Q: How can a nanobody grip a mostly helical surface where acidic, basic and histidine side chains crowd around a few nonpolar ones? The target is a putative pterin-4-alpha-carbinolamine dehydratase from Rhodospirillales.

Target sequence: MSDRLVGAHRQTALKELHGWSEVLERDAIRKTYHFADFPAAWGFMNQVALLAEKTGHHPEWFNDLGRVEVILYTRSADAVTPADIEFAHRLDQMAPLHDR

Starting nanobody: EVQLVESGGGLVQPGGSLRLSCAASGRTSNTIFMGWYRQAPGKGRELVAGIQPRTGSTGYADSVKGRFTISRDNAKNTLYLQMNSLRPEDTAVYYCAFFVEGGPGSRDPYTIYWGQGTLVTVSS

Predicted starting complex, target first:
Amino acid sequence: MSDRLVGAHRQTALKELHGWSEVLERDAIRKTYHFADFPAAWGFMNQVALLAEKTGHHPEWFNDLGRVEVILYTRSADAVTPADIEFAHRLDQMAPLHDR
Amino acid sequence: EVQLVESGGGLVQPGGSLRLSCAASGRTSNTIFMGWYRQAPGKGRELVAGIQPRTGSTGYADSVKGRFTISRDNAKNTLYLQMNSLRPEDTAVYYCAFFVEGGPGSRDPYTIYWGQGTLVTVSS
């Protein structure tokens, strides 16, 4: 499990993210984004989908109108790795300023 | 496609210092994490220190915090580990690793490139 981000490395990485928290009973992180309406949420999801295909890193996610819930972990490691932290930063850059 | 070469290992007395270097070549532009790992005899490989290039943030294993410092020289594409106040339990083969982000069509979000390792022995 050399890929897994643990201990102080993990805590430092999470402190630098905004609104991301650990998922109870899973080695994963999550965040909920709130958009004004469905078209805004859909636009965000399309940008993320393109990023996912470009990088080979696909989130678990759920959308209900203007709400988008995202869960990140690395499937091959069954854990949070540096790739999940990098992806989380990029999603925040695509989101509205109030969710950054 | 990334080649990593470690250097700077050797025999040192307890309380001594060493500086490890990891020279990187090849396609390193999409590196998302850089780290020093070590593997002691009979143990698994553990992360000792890491840098996240996006933020410049560093982190350390509890066993080395305050004694080891990770740093990088972007111009030389080199990762360093300054190891001070060395103890016998720091004896291990030290490896550098670069996590390089997957590209279009990739099945995995990254590939890990490893160096060959450099031996550090801390003994009287």

A: It has to cover nonpolar surface without stranding polar groups or pressing like charges together. Every structure and outcome here comes from a prediction, with no experiment behind it. Numbering runs sequentially along each chain, not by an antibody scheme. Substitutions are always in the binder, and each candidate is compared with the baseline, the best design so far.

Q: What happens with R54->Y in CDR2 and I112->Y in CDR3?

A: Predicted binding is greatly reduced. Binder R54 forms a salt bridge with target E86 and a hydrogen bond to Q93, while binder I112 rests against target D3. Tyrosine cannot keep that salt bridge, but the candidate has no reliable pose, and neither substitution can be singled out.

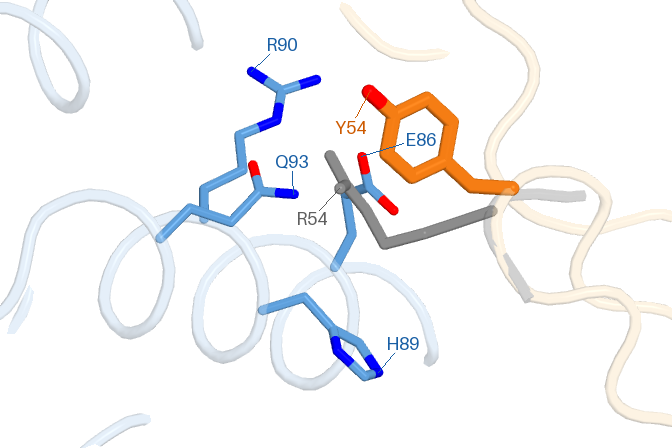
R54->Y is overlaid on the baseline pose near target E86, H89, R90 and Q93, with the old side chain gray, the new one orange and target residues blue. Throughout, dashed lines are the polar contacts of just the one model drawn; the text follows the consensus of the predictions, so the two can differ.

Q: And F99->Y, G102->E and S106->L, all in CDR3?

A: This candidate ranks far worse. Binder F99 lies against target D3 and P82, while G102 and S106 only graze the target's 54–56 stretch. The new side chains might crowd the loop, but the model cannot place the binder dependably enough to tell.

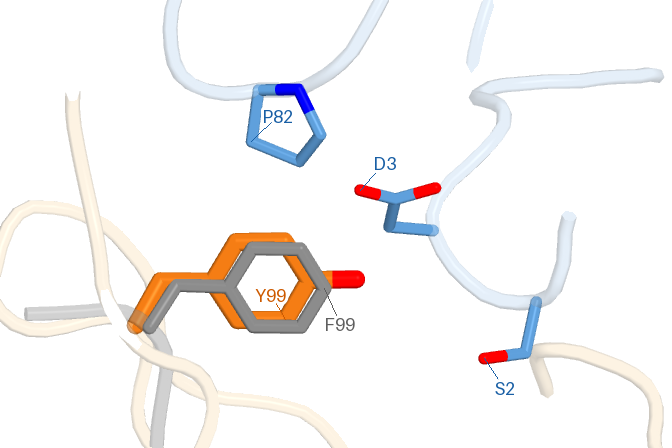
F99->Y is shown with target S2, D3 and P82.

Q: What about F33->W in CDR1 with G103->P in CDR3?

A: The calculation strongly disfavors the pair. Tryptophan keeps the phenylalanine's contact with target P82, whereas proline loses the glycine's light touch along target E53 to G56. Either the larger ring or a stiffer loop could be responsible.

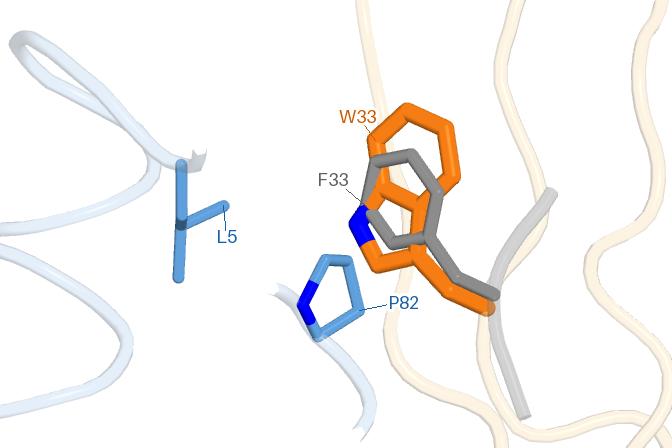
F33->W is shown with target L5 and P82.

Q: How do F33->Y, F99->W and I112->V fare?

A: Predicted binding is improved, and all three enter the baseline. Binder Y33 still sits on target P82, and W99 extends from target D3 and P82 to T81. V112 lets go of target D3, and binder P109 and Y110 shed some packing. The broader tryptophan ring may cover this patch better, though the credit belongs to the set.

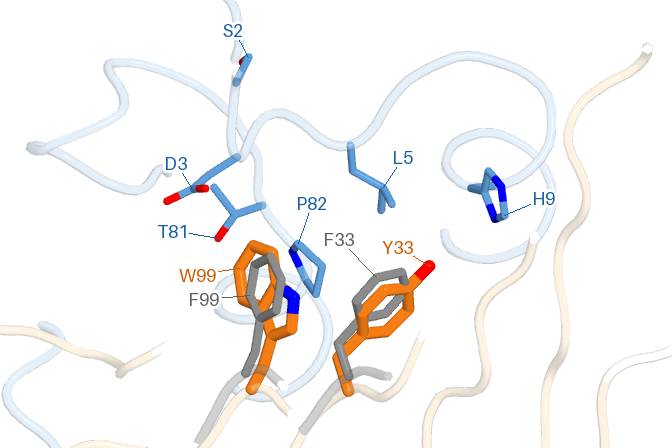
F99->W and F33->Y are shown with target D3, H9, T81 and P82.

Q: What does E101->A do in CDR3?

A: It is expected to hurt. The glutamate packs against target T55 and forms a salt bridge with target R90, while alanine makes no lasting contact. Those interactions apparently outweigh the glutamate's proximity to the like-charged target E86.

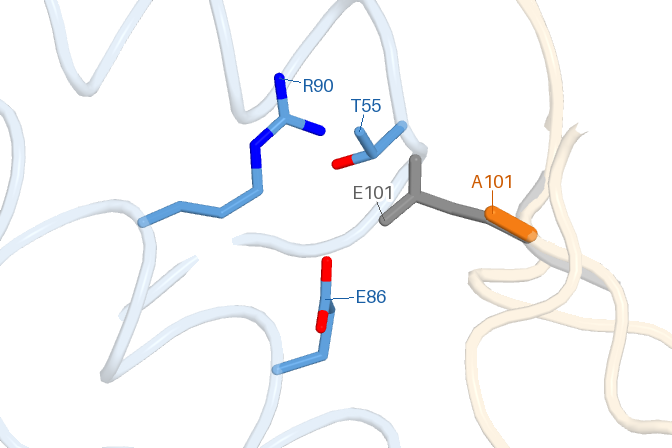
E101->A is shown with target T55, E86 and R90.

Q: And D108->N, in the same loop?

A: Predicted binding is essentially unchanged, so the baseline stays. Both side chains only brush target T55 and G56, suggesting that the charge here is dispensable. A backbone hydrogen bond appears between binder Y60 and target H9, without evident benefit.

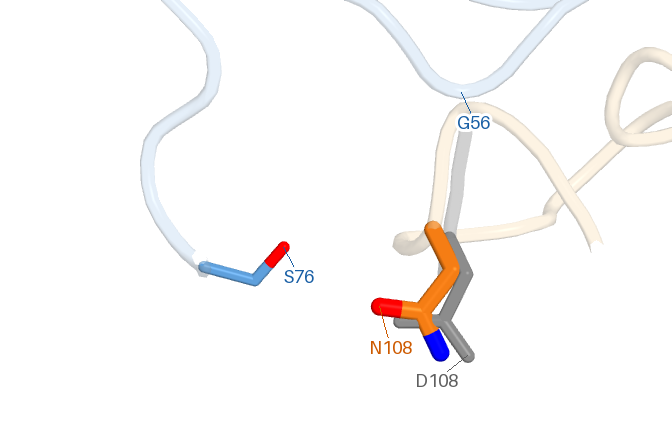
D108->N is shown with target G56 and S76.

Q: What comes of G50->Y in CDR2 with W99->R and G102->Q?

A: The candidate underperforms badly in silico. Binder W99 covers target D3, T81 and P82, while the glycines sit lightly by target H9 and by K54 and T55. Losing the ring or adding bulk could disrupt the fit, but no trustworthy pose emerges to separate these ideas.

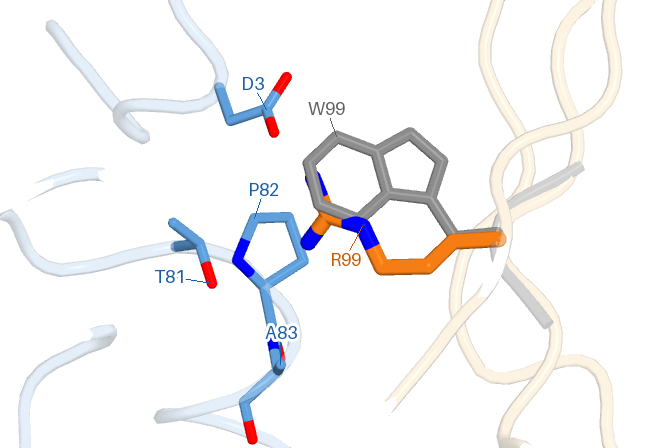
W99->R is overlaid on the baseline pose near target D3, T81, P82 and A83.

Q: What about G103->P alone?

A: It ranks worse. The glycine's faint contact with target E53, K54 and T55 disappears, and binder E101 is no longer close to target E86. Proline restricts the backbone, so it may deny CDR3 a shape that glycine allows.

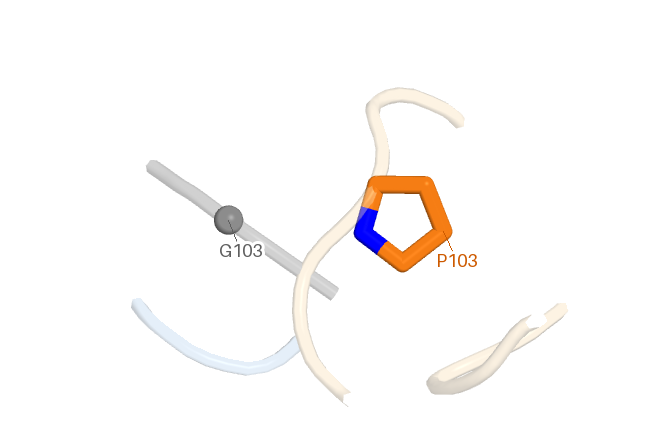
G103->P is shown with the old binder overlaid on the new pose and no target residue near enough to draw.

Q: How does P109->D in CDR3 compare?

A: Predicted binding is reduced. Aspartate keeps the proline's packing on target H57 and adds a hydrogen bond to it, and binder Y33 gains one to target H9. The contacts therefore do not explain the loss. Proline may help shape the loop, or partly burying a charge may cost more than the bond returns.

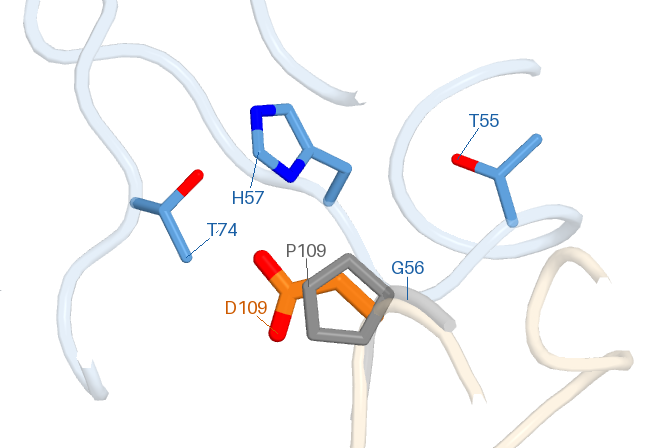
P109->D is shown with target T55, G56, H57 and T74.

Q: And G59->L in CDR2 with P104->N and Y110->R in CDR3?

A: These are strongly disfavored by the calculation. In the baseline, the G59 backbone hydrogen-bonds to target H9, and P104 skims target E53 and K54. Binder Y110 hydrogen-bonds to target D3 and packs against D3, T74 and A83. Arginine could in principle pair with the aspartate, but the predicted complex is too uncertain to assign contacts or blame.

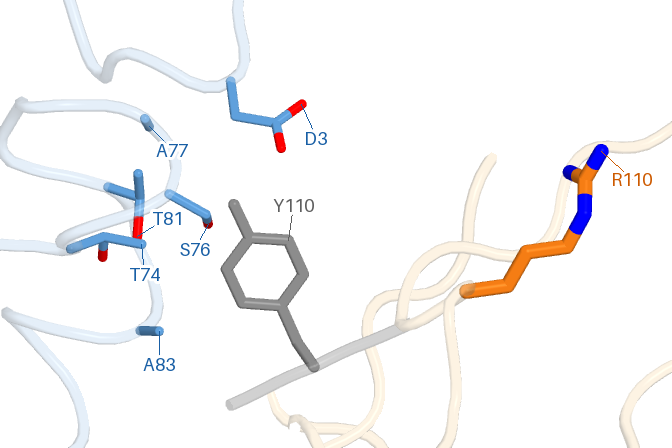
Y110->R is overlaid on the baseline pose near target D3, T74, T81 and A83.

Q: What follows from S57->I in CDR2 and R107->F in CDR3?

A: The pair outperforms the baseline in silico and is carried forward. Isoleucine trades a hydrogen bond to target E16 for packing against it, and phenylalanine reaches target H58, where arginine only grazed G56. Binder Y33 now packs on and hydrogen-bonds to target H9, and binder Q52 bonds to the target P82 backbone. Meanwhile, binder R54 loses target H89 and Q93, and G59 loses its bond to target H9. The gain may reflect this wider rearrangement.

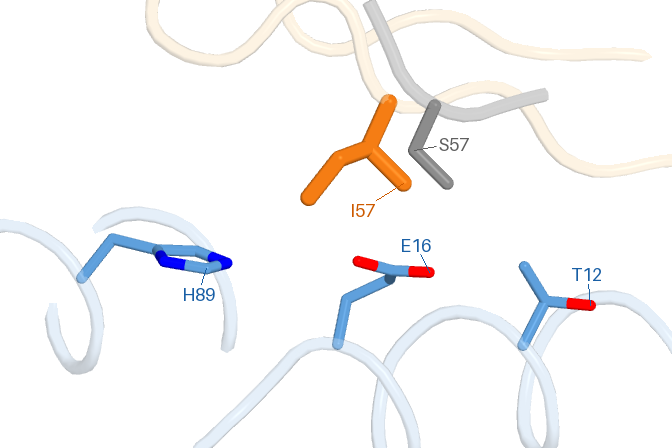
S57->I is shown with target T12, E16 and H89.

Q: What about D108->G?

A: It is expected to hurt greatly. Glycine skirts target T55 and G56 just as aspartate does, so the contacts offer no explanation. Since asparagine is tolerated, a side chain here may support the loop's shape, which glycine would loosen.

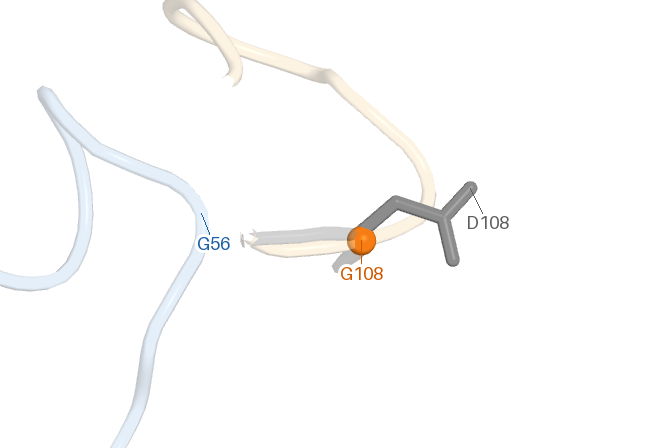
D108->G is shown with target G56.

Q: And Q52->F in CDR2?

A: It ranks better and joins the baseline. Glutamine hydrogen-bonds to the target P82 backbone and touches I85, whereas phenylalanine packs against both. An aromatic ring plausibly suits this nonpolar pair better than an amide does. Binder I57 also reaches target H89, and the binder G105 backbone gains a hydrogen bond to target E53.

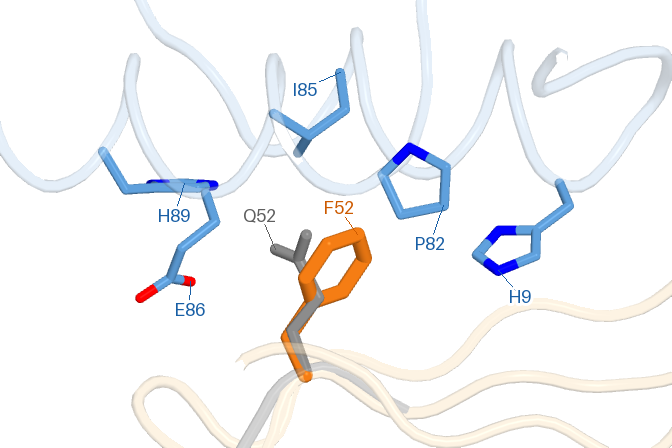
Q52->F is shown with target H9, P82, I85, E86 and H89.

Q: What does the reversion I57->S do?

A: The ranking is about level, and the baseline keeps isoleucine. Serine restores the hydrogen bond to target E16 in place of packing on E16 and H89, and binder L47 loses contact with target H9. In this background, the polar and nonpolar options seem comparable.

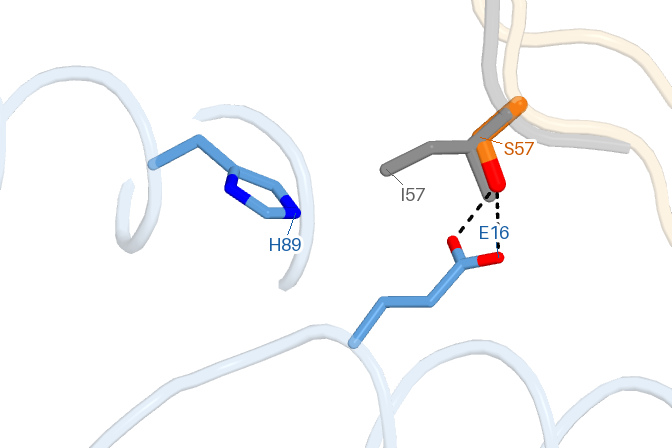
I57->S is shown with target E16 and H89.

Q: How about I57->N with Y110->N?

A: Predicted binding is sharply reduced. Binder N57 hydrogen-bonds to target H9 and E16, and neighboring contacts with H9 reshuffle. Binder N110 bonds to target T81 and still touches A83, but gives up the tyrosine's hold on D3 and T74. That loss is a plausible cause, although this pair cannot isolate it.

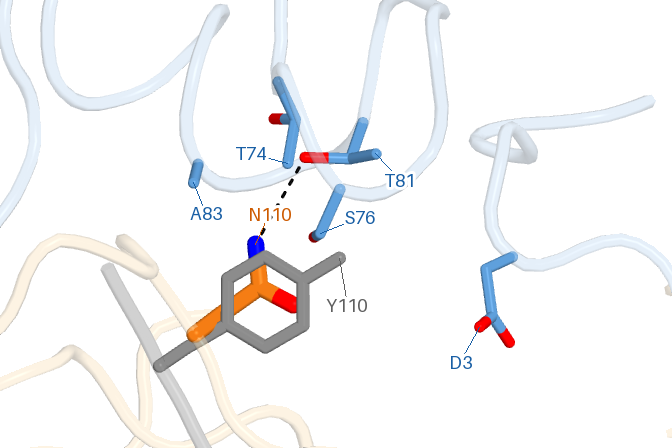
Y110->N is shown with target D3, T74, T81 and A83.

Q: And Y110->I by itself?

A: It ranks far worse. Isoleucine retains only the contact with target A83, losing the packing on D3 and T74 and the hydrogen bond to D3. Nonpolar character alone seems insufficient where tyrosine supplies both a long, flat ring and a hydroxyl.

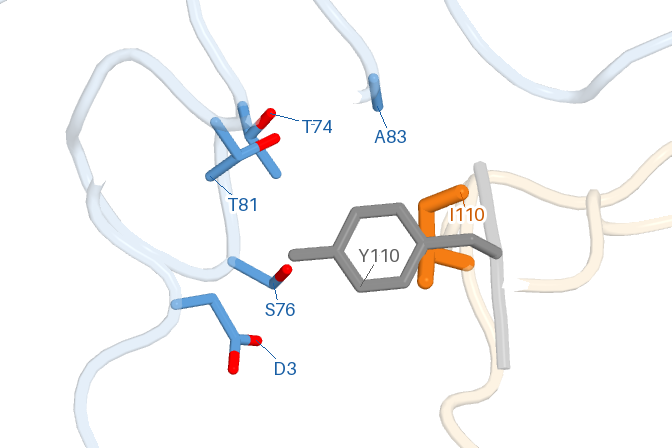
Y110->I is shown with target D3, T74, T81 and A83.

Q: What about T58->I in CDR2 with F107->M?

A: The calculation is roughly indifferent, and neither is kept. Binder position 58 goes from brushing target H9 and T12 to brushing T12 alone. F107 by now only grazes target G56, as does methionine, and binder G105 loses a hydrogen bond to target E53. Both positions appear peripheral.

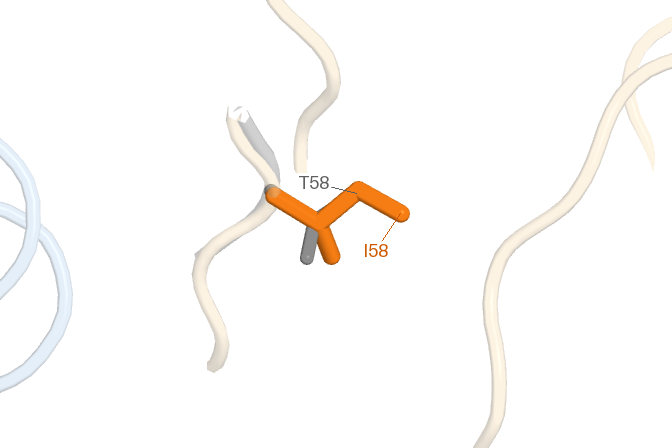
T58->I is shown with no target residue near enough to draw.

Q: Which design comes out best overall?

A: The one carrying F33->Y, Q52->F, S57->I, F99->W, R107->F and I112->V. It ranks far better than the start, and its interface is predicted with confidence.

Final nanobody: EVQLVESGGGLVQPGGSLRLSCAASGRTSNTIYMGWYRQAPGKGRELVAGIFPRTGITGYADSVKGRFTISRDNAKNTLYLQMNSLRPEDTAVYYCAFWVEGGPGSFDPYTVYWGQGTLVTVSS

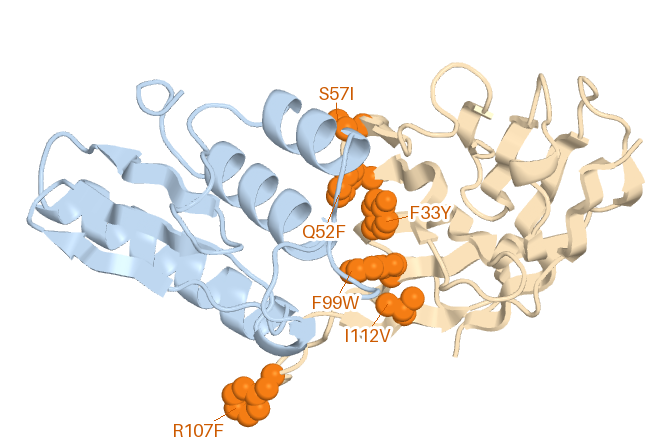
The final complex is shown with the target pale blue, the binder pale orange and side chains that differ from the start as orange spheres.

Q: What does this target want from a binder?

A: The predictions favor aromatic cover around target P82. Binder F52 packs on target P82 and I85, Y33 spans target H9 and P82, and W99 covers target D3, T81 and P82, though the last two are favored only as part of a set. At binder position 110 they favor tyrosine, which bonds to target D3 while reaching T74 and A83.

They also favor keeping binder E101 opposite target R90. Binder R54 pairs with target E86 in the final model, though no candidate tests it alone. Binder position 57 accepts isoleucine or serine.

In CDR3, the predictions argue against proline at 103, glycine at 108, aspartate at 109 and isoleucine at 110. Even residues that scarcely meet the target can matter, probably through loop shape, and an extra hydrogen bond does not guarantee better predicted binding.